# Antibody Fv variants against archaeal nascent polypeptide-associated complex protein

The target is the nascent polypeptide-associated complex protein from Archaea.

Target sequence: MFKMNPSDMKKMMKRMGINVDVEEVKDAERVLIETSGDKNFVVEQPSVTFLKMKGQTIIYVIGSLKEIEKEETTHQKRELEILEDDVQLVAAEAGVSLEEARKALEITNGDIAQAIMLLSAKKG

Starting Fv, with VH and VL each numbered sequentially: VH: QVQLQQSGPRLVRPSQTLSLTCAISGDSVTNNSYSWSWIRQSPSRGLEWLGRTFYIGRALNYYAVSVKSRITVNPDTSRNQFTLQLNSVTPEDTALYYCARAPLSSRRASVFAYWGQGTLVTVSS VL: QSALTQPASVSGSPGQSITISCTGTSSDVGAVKYVSWYQQHPDKAPKVLLYDVSRRPSGVSSRFSGSKSGNTASLTISGLQAEDQADYHCSSLGPVLTVVFGGGTKLTVL

A model of the two together, with the target as the first chain:
């Protein structure tokens, strides 16, 4: 099966009367789909393309789909290294204790912006 | 497809404020997955990261200690750009100035994959 | 001076391997964390070669590899080619999302 490059996708969508911005995601290592069911799904080393139109984005993923157990997804969080400098930054910006900031960083998988936003919503 | 386009003066007098603009296409300055930085390069100092801004409903800004007292980096959400202001410049601020994008996670916050074209700024009387 | 120390220059012949070091100071600022490496040809912006010490972005040759031991990160270029002649910079994450660059290394291919 041929991998369709961004230019070909844009041309095809334009023929269908759809005006989109097409962006290939370089360096995609994996796509993880977490579900409410018994299993999650992963595509390792995927080809990922964004199709951006009027306030929406369609994500086009090509690769080998694998089903994984929910416990395997959880193990990825256990390998996360939370930097103490990030904990201090989050605590200061959100006005919370270091313990609360650390928990928020753990929940957001090390994402500083999401951790601050999470803590700010709790206080308000 | 992300592109950063710089503009601003090439000559600034000592004691004045250096002001540069970085216009963003293919992304938004309000995208909370990324931060927006200014980096400069000179023969005597090499590459120097100056500061970054990112947006989470409000702008947050962080600066290098060496310029912290003189620098401001601001997003402009209406024009989809961000700016650098460096006050009280001296000839030591003469450098090639770049804007750049990096992810916000600590693991990748020093990974600048997208750069502006560079603006050579000379500080001289 | 930079908080990350790189040799000012290195040289090698085509086909050889060379290694460029990036060493943090033992001071409060100089810890080597989440190291990235950049290649810069004349009159161009730096290009990411490696991040997180040893990870290679898509499109970067496997001839570029990275490692870290203690407070020193290393970039190794195997099978040296003429187009590898460039400046090489390391970077590290500092406190509060700050970034520190090394002084840069000029690689000459003889």
């Amino acid at each position: 099966m041929f991998k369709m490059n961004p230019s070909d996708m844009k041309k095809m969508m334009k023929r269908m009367g759809i005006n989109v911005d097409v962006e290939e995601v370089k360096d995609a290592e994996r796509v993880l789909i977490e579900t409410s069911g018994d299993k999650n799904f992963v595509v390792e080393q995927p080809s990922v393309t964004f199709l951006k139109m009027k306030g929406q984005t369609i994500i086009y993923v090509i690769g080998s789909l694998k089903e994984i157990e929910k416990e395997e997804t959880t193990h990825q969080k256990r390998e996360l290294e939370i930097l103490e400098d990030d904990v201090q930054l989050v605590a200061a910006e959100a006005g919370v204790s270091l313990e609360e900031a650390r928990k928020a960083l753990e929940i957001t998988n090390g994402d500083i912006a999401q951790a601050i936003m999470l803590l700010s919503a709790k206080k308000g | 497809q992300v592109q950063l386009q710089q503009s601003g003066p090439r000559l600034v007098r000592p004691s004045q404020t250096l002001s540069l603009t970085c216009a963003i296409s293919g992304d938004s300055v309000t995208n909370n997955s990324y931060s927006w930085s200014w980096i400069r390069q000179s023969p005597s100092r090499g590459l120097e990261w100056l500061g970054r801004t990112f947006y989470i409903g409000r702008a947050l800004n962080y600066y290098a200690v060496s310029v912290k007292s003189r620098i401001t980096v601001n997003p402009d959400t209406s024009r989809n750009q961000f700016t650098l202001q460096l006050n009280s410049v001296t000839p030591e601020d003469t450098a090639l100035y770049y804007c750049a994008r990096a992810p916000l996670s600590s693991r990748r916050a020093s990974v600048f994959a997208y750069w502006g074209q560079g603006t050579l700024v000379t500080v001289s009387s | 001076q930079s908080a990350l120390t790189q040799p000012a220059s290195v040289s090698g012949s085509p086909g050889q391997s060379i290694t460029i070091s990036c060493t943090g100071t033992s001071s409060d600022v100089g810890a080597v964390k989440y190291v990235s490496w950049y290649q810069q040809h004349p009159d161009k912006a730096p290009k990411v070669l490696l991040y997180d010490v040893s990870r290679r972005p898509s499109g970067v040759s496997s001839r570029f590899s990275g490692s870290k031991s203690g407070n020193t990160a290393s970039l190794t270029i195997s099978g040296l080619q003429a187009e590898d002649q460039a400046d090489y910079h390391c970077s590290s994450l500092g406190p509060v999302l700050t970034v520190v660059f090394g002084g840069g290394t000029k690689l000459t291919v003889l």

All complexes described here are computer models, and the binding outcomes are predicted from them rather than measured.

## Step 1. VH S105I, VL Y34F and VL P95K

Together, VH S105I, VL Y34F and VL P95K give a predicted gain over the start, and this variant becomes the current lead. VH Ser105 only grazes target Gly110, whereas isoleucine rests against target Asp111. VL Phe34 keeps the tyrosine's contact with target Leu83 and adds target Glu81, while VL Lys95 just reaches target Asp85. The pose also shifts, so no single mutation can take the credit.

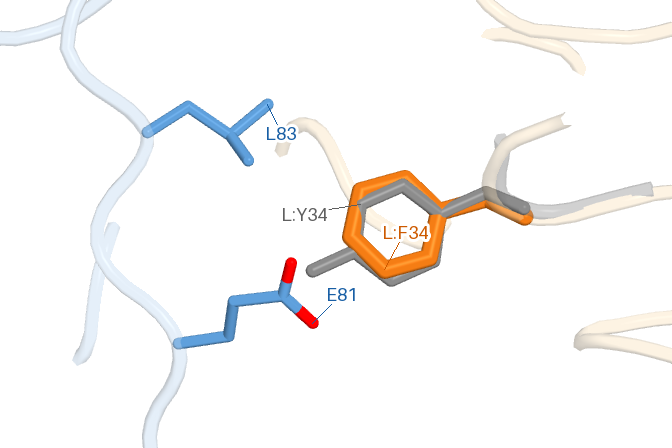
VL Y34F near target Glu81 and Leu83, with the old binder laid onto the new pose (old side chain gray, new one orange, target residues blue). Throughout, dashed lines are the polar contacts of just the one model drawn; a bond that most other predictions lack is treated as absent in the text.

## Step 2. VH R107G

VH R107G is predicted to strengthen binding greatly and is carried forward. The arginine hydrogen-bonds to the backbone of target Glu79, but also holds its positive charge near target Arg78. Glycine only brushes target Leu83 and Asp86. In the shifted pose, VH Leu104 and Ser106 gain hydrogen bonds to the backbones of target Ile112 and Leu83, respectively, and VH Ile105 meets target Gly110, although VL Leu97 leaves target Ile112. Removing bulk and charge repulsion probably lets CDR-H3 settle closer.

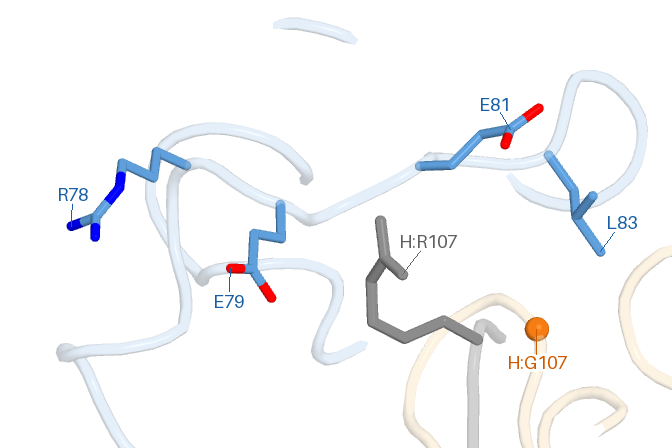
VH R107G with target Arg78, Glu79, Glu81 and Leu83.

## Step 3. VH Y34K and VL K95P

With VH Y34K and VL K95P, the Fv is predicted to bind worse, so the current lead stands. VH Tyr34 in CDR-H1 has no stable partner, while lysine forms salt bridges with target Glu69 and Glu72. VL residue 95 skims target Asp85 either way. The contacts do not explain the loss.

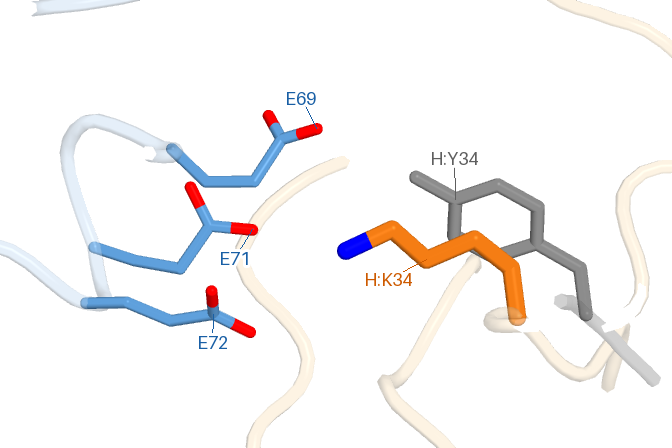
VH Y34K with target Glu69, Glu71 and Glu72.

## Step 4. VH S106D, VL S58Y and VL K95T

Combining VH S106D, VL S58Y and VL K95T brings a large predicted loss, and none is kept. The variant cannot be placed reliably on the target. In the current lead, VH Ser106 hydrogen-bonds to target Asp86 and the backbones of target Leu83 and Gly110, whereas both VL residues make only marginal contact. An aspartate repelled by target Asp86 is a plausible cause, though it is not tested alone.

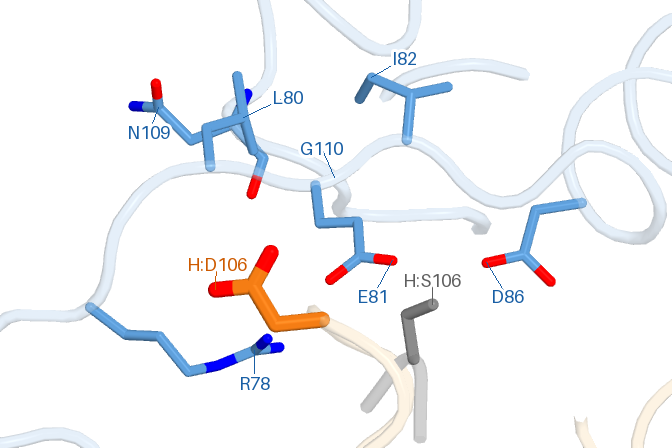
VH S106D amid target residues including Ile82, Asp86 and Gly110.

## Step 5. VH L60F, VL F34W and VL R56V

The variant carrying VH L60F, VL F34W and VL R56V is a poorer predicted binder and is set aside. VH Phe60 in CDR-H2 retains the leucine's contact with target Glu93 and adds target Ile116. VL Trp34 lies against target Glu81 and Leu83 just as phenylalanine does, and VL residue 56 has no steady partner in either form. The larger rings preserve the contacts, leaving the loss unexplained.

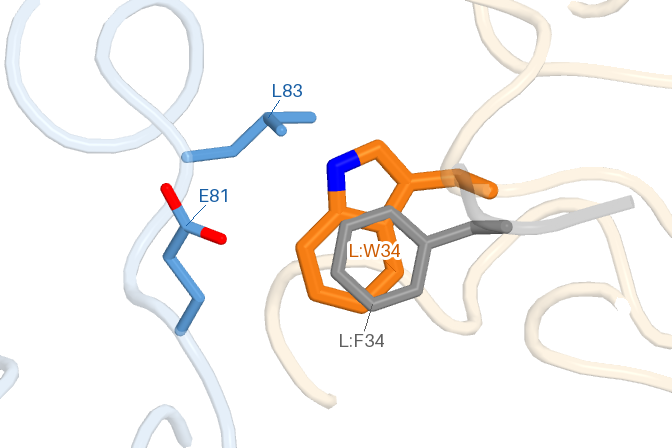
VL F34W beside target Glu81 and Leu83.

## Step 6. VH S33M, VH I105L and VL S58R

VH S33M, VH I105L and VL S58R are predicted to weaken binding and are dropped. VH Met33 gains contact with target Lys66, and VL residue 58 trades a faint touch on target Lys70 for others on target Gly37, Asp38 and Glu69. In the shifted pose, VH Leu105 holds target Asp111 but loses target Gly110. Isoleucine's branching may suit this target loop better, although the other mutations could contribute.

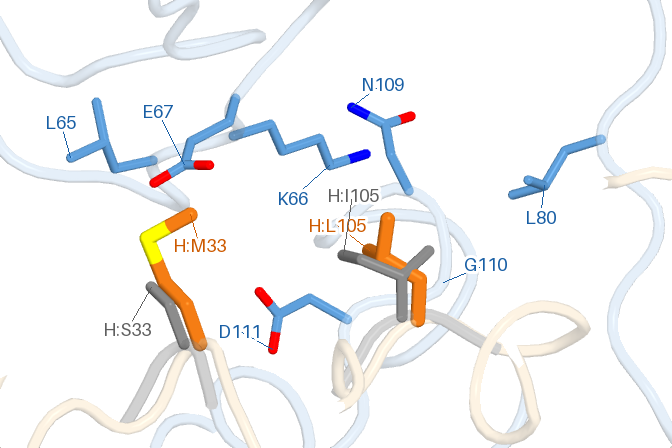
VH I105L and VH S33M with target residues including Lys66, Gly110 and Asp111.

## Step 7. VH S106E, VH Y114K and VL K33R

An Fv with VH S106E, VH Y114K and VL K33R is expected to be a much weaker binder, and the current lead stays. No dependable pose emerges. Before mutation, VL Lys33 forms a salt bridge with target Glu81 and VH Tyr114 has no lasting contact. As in step 4, suspicion falls on replacing the hydrogen-bonding VH Ser106 with an acid beside target Asp86.

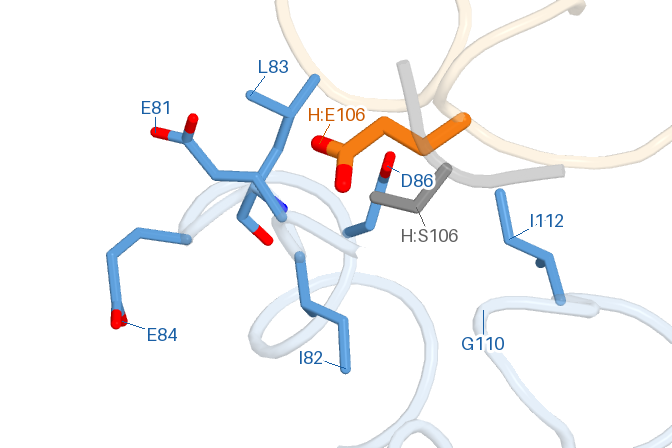
VH S106E laid onto the earlier design's pose, near target Leu83, Asp86 and Gly110.

## Step 8. VH L104I

On its own, VH L104I gives a predicted loss and is not retained. Both residues make the same backbone hydrogen bond with target Ile112, but the pose moves and VH Ile105 loses target Asp111. Target Arg78 gains a salt bridge with VL Asp52 while coming close to the like charge of VH Arg108. Branching nearer the backbone may disturb how CDR-H3 sits.

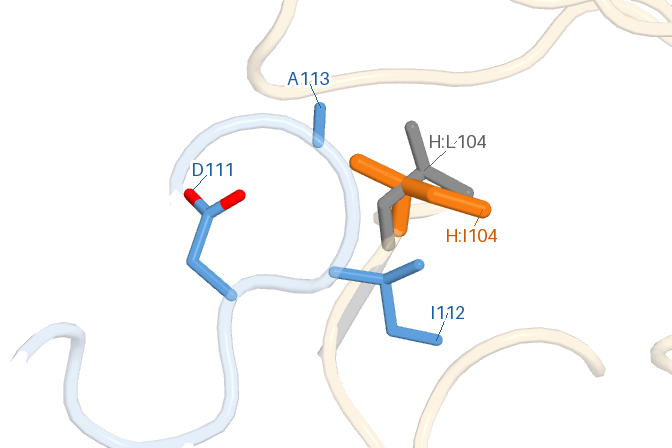
VH L104I near target Asp111, Ile112 and Ala113, with the old binder laid onto the new pose.

## Step 9. VH I105N

The VH I105N variant is predicted to bind far worse and is discarded. Isoleucine sits against target Gly110 and Asp111, while asparagine only grazes these and target Asn109. As the pose shifts, VH Ser106 loses its packing against target Asp86, and VL Lys33 its salt bridge with target Glu81. A hydrophobic side chain here appears to brace the wider interface.

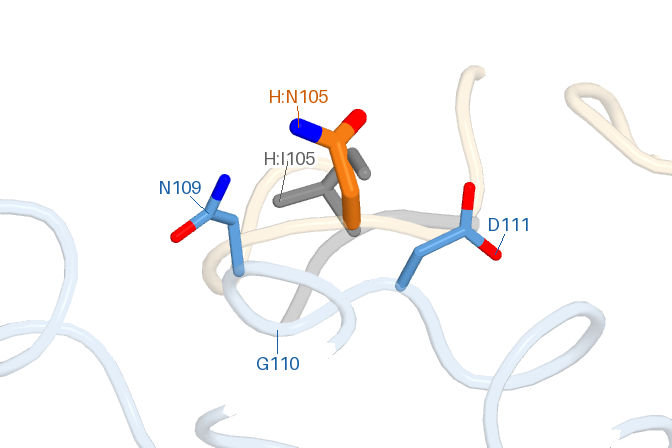
VH I105N near target Asn109, Gly110 and Asp111, with the old binder laid onto the new pose.

## Step 10. VL L97Y

VL L97Y produces a large predicted loss, leaving the current lead in place. This CDR-L3 tyrosine keeps the leucine's contact with target Leu89 and adds target Ile112. The pose changes, however: VH Phe54 moves from target Ala113 to Ile116, and VH Tyr34 and Ile105 meet target His75. The ring may be too bulky to fit against these helices without displacing the Fv.

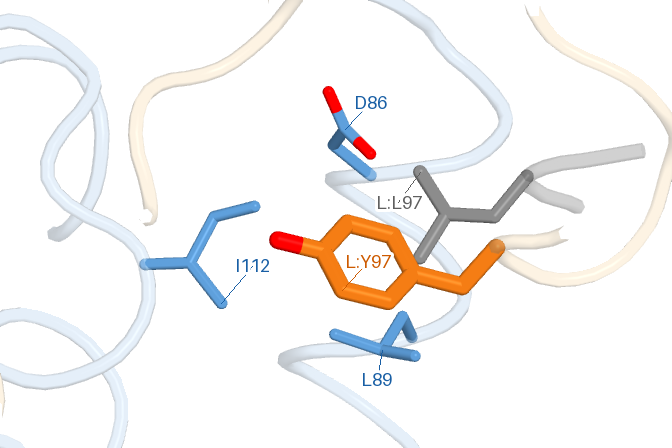
VL L97Y with target Asp86, Leu89 and Ile112.

## Step 11. VH S106K and VL V96E

Pairing VH S106K with VL V96E is predicted to weaken binding sharply, and neither is kept. The complex has no trustworthy pose. Lysine could complement target Asp86, so trouble at VH position 106 may concern size as well as charge. The VL mutation may also hurt, by putting a charge where valine touches hydrophobic target Leu89.

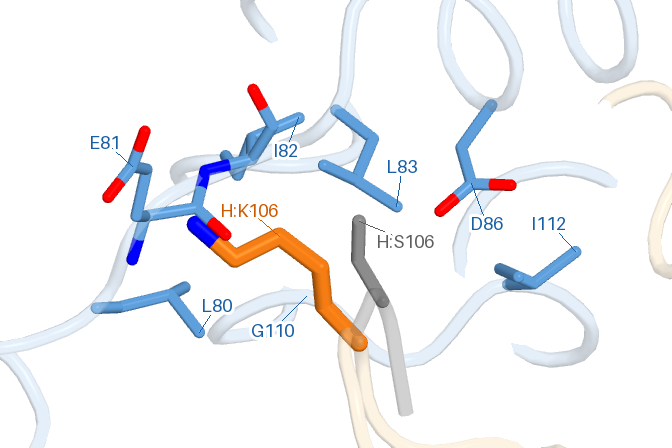
VH S106K laid onto the earlier design's pose, near target Leu83, Asp86 and Ile112.

## Step 12. VH F54L, VH I105L and VL K95G

VH F54L, VH I105L and VL K95G make a far poorer predicted binder, which is set aside. VH Phe54 contacts target Ala113, but leucine finds no stable partner. VH Leu105 again gives up target Gly110, and VL residue 95 still only brushes target Asp85. New contacts from VH Asn32 to target Ala113 and VL Val96 to target Asp85 apparently cannot offset the lost packing.

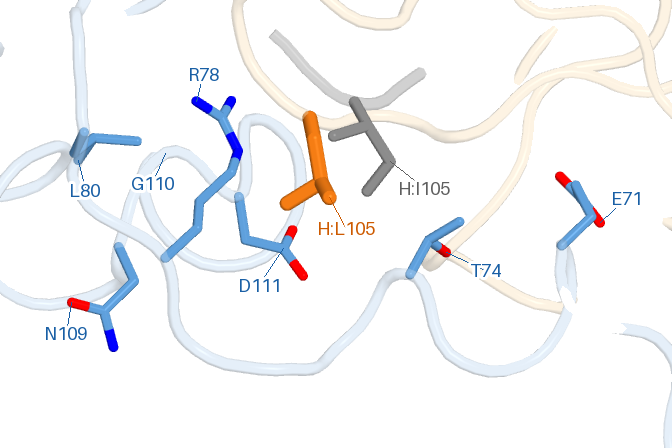
VH I105L with target residues including Asn109, Gly110 and Asp111.

## Step 13. VH P103L and VH Y114Q

With VH P103L and VH Y114Q, the Fv is expected to be a weaker binder, so the current lead holds. VH Leu103 reaches target His75, where proline has no steady contact, and VH residue 114 remains unengaged. These contacts offer no explanation, though proline may help hold CDR-H3 in shape.

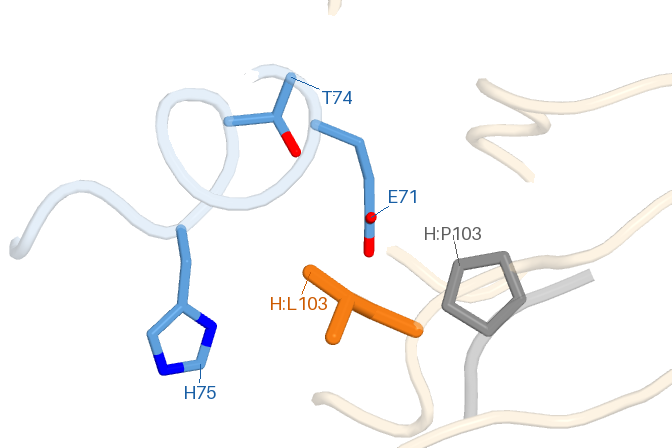
VH P103L with target Glu71, Thr74 and His75.

## Step 14. VL F34Y and VL V96A

VL F34Y and VL V96A yield a predicted gain, and both enter the current lead. The restored CDR-L1 tyrosine keeps target Glu81 and Leu83, adds target Leu80 and hydrogen-bonds to the Glu81 backbone. VL Ala96 largely withdraws from target Leu89. Elsewhere, VL Lys95 settles against target Asp85 and VH Phe54 adds target Ile116. The tyrosine hydroxyl plausibly helps, but neither mutation is isolated.

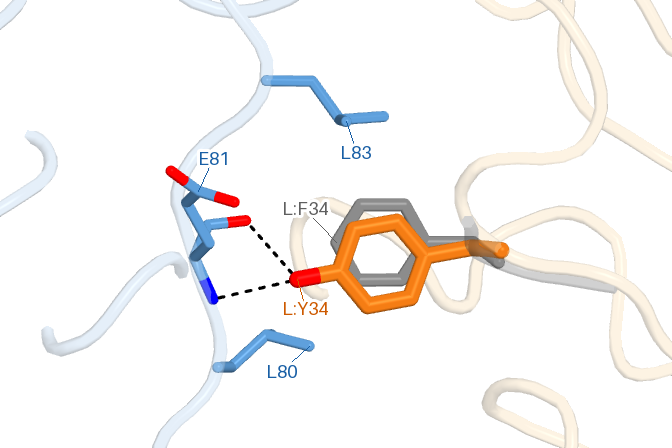
VL F34Y near target Leu80, Glu81 and Leu83, with the old binder laid onto the new pose.

## Step 15. VH I105P and VL R55K

The variant with VH I105P and VL R55K is predicted to bind much worse and is dropped. Proline loses target Gly110 and scarcely reaches target Asp111, while VL Lys55 loses the arginine's contact with target Gln76. The shifted pose gains some contacts, but breaks the hydrogen bonds from VH Leu104 to target Ile112 and VH Asn32 to target Gln114. Proline may distort the CDR-H3 backbone.

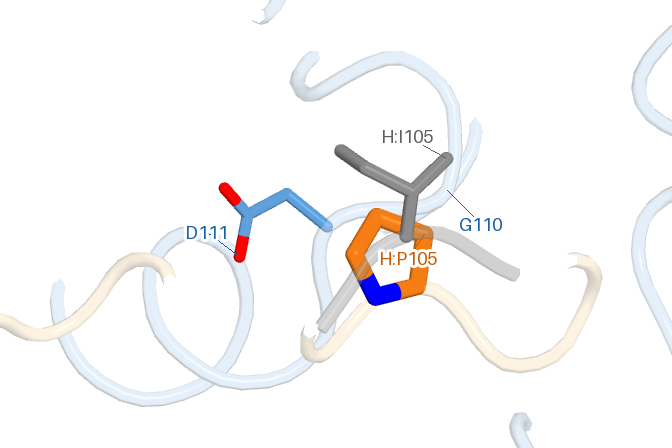
VH I105P near target Gly110 and Asp111, with the old binder laid onto the new pose.

## Step 16. VH F54Y, VH S106Y and VL L97D

VH F54Y, VH S106Y and VL L97D bring a large predicted loss and are not adopted. Without a reliable pose, only the old contacts offer clues. Tyrosine probably crowds the site of VH Ser106, and aspartate is a poor match for target Leu89, which VL Leu97 covers. The effect of a hydroxyl on VH Phe54, beside target Ala113 and Ile116, cannot be separated out.

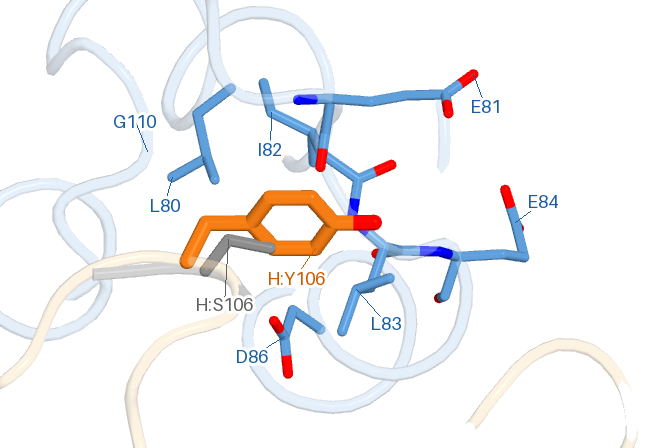
VH S106Y laid onto the earlier design's pose, near target Leu83, Asp86 and Gly110.

## Step 17. VH N32Y, VH F54L and VL K33E

Together, VH N32Y, VH F54L and VL K33E are predicted to weaken binding greatly, and the current lead is unchanged. VH Tyr32 lies against target Ala113, Gln114 and Met117 but lacks the asparagine's hydrogen bond to Gln114. VH Leu54 loses target Ala113 and Ile116. VL Lys33 only grazes target Leu83, whereas glutamate puts a like charge near target Glu81. The salt bridge from VH Arg58 to target Glu93 also disappears. Any of these changes could contribute.

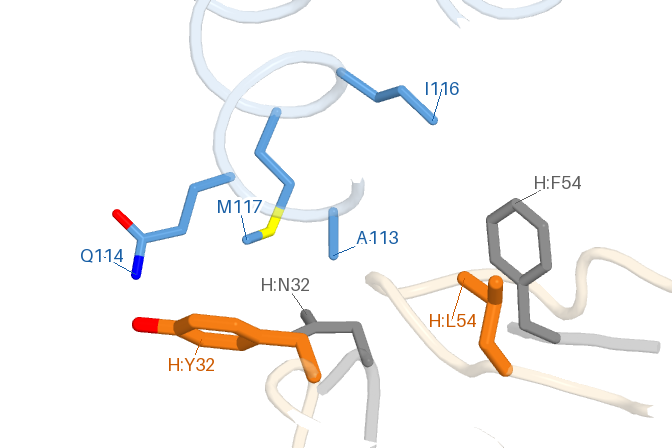
VH N32Y and VH F54L with target Ala113, Gln114, Ile116 and Met117.

## The final design and what the predictions favor

The step 14 variant ranks highest and is predicted to bind far better than the start. It differs by VH S105I, VH R107G, VL P95K and VL V96A.

Final sequences: VH: QVQLQQSGPRLVRPSQTLSLTCAISGDSVTNNSYSWSWIRQSPSRGLEWLGRTFYIGRALNYYAVSVKSRITVNPDTSRNQFTLQLNSVTPEDTALYYCARAPLISGRASVFAYWGQGTLVTVSS VL: QSALTQPASVSGSPGQSITISCTGTSSDVGAVKYVSWYQQHPDKAPKVLLYDVSRRPSGVSSRFSGSKSGNTASLTISGLQAEDQADYHCSSLGKALTVVFGGGTKLTVL

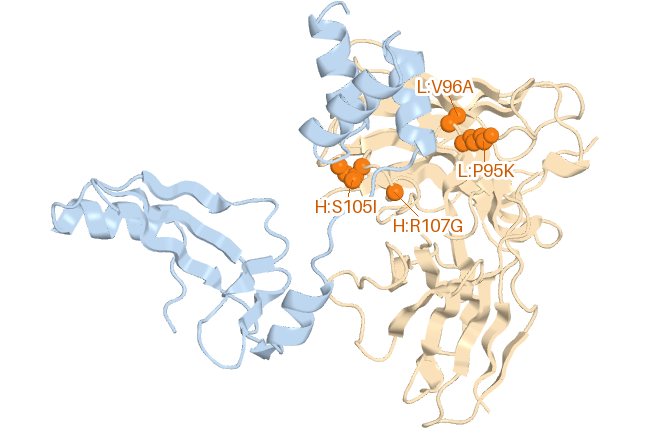
The final complex, with the target pale blue, the binder pale orange and side chains that differ from the start as orange spheres.

The predictions favor a CDR-H3 that lies close to the target's backbone. VH Leu104 bonds through its own backbone to target Ile112, hydrophobic VH Ile105 covers target Gly110 and Asp111, and small, polar VH Ser106 bonds to target Leu83, Asp86 and Gly110. Glycine in place of arginine at VH position 107 gives the clearest single predicted gain.

Around this loop, the models favor an aromatic VH Phe54 and aliphatic VH Ile56 against the target helix bearing Ala113 and Ile116, with polar VH Asn32 bonding to target Gln114. VH Arg58 and Tyr62 supply a salt bridge and a hydrogen bond to target Glu93. VL Tyr34 covers the target loop around Glu81, and VL Leu97 suits target Leu89.

The predictions disfavor a positive charge near target Arg78, isoleucine at VH position 104, asparagine at VH position 105 and tyrosine at VL position 97. On the less direct evidence of combined mutations, they also disfavor larger or charged residues at VH position 106, leucine or proline at VH position 105, and leucine at VH position 54. Extra contacts at the edge of the site often accompany predicted losses, so the models appear to reward a close central fit more than a wider footprint.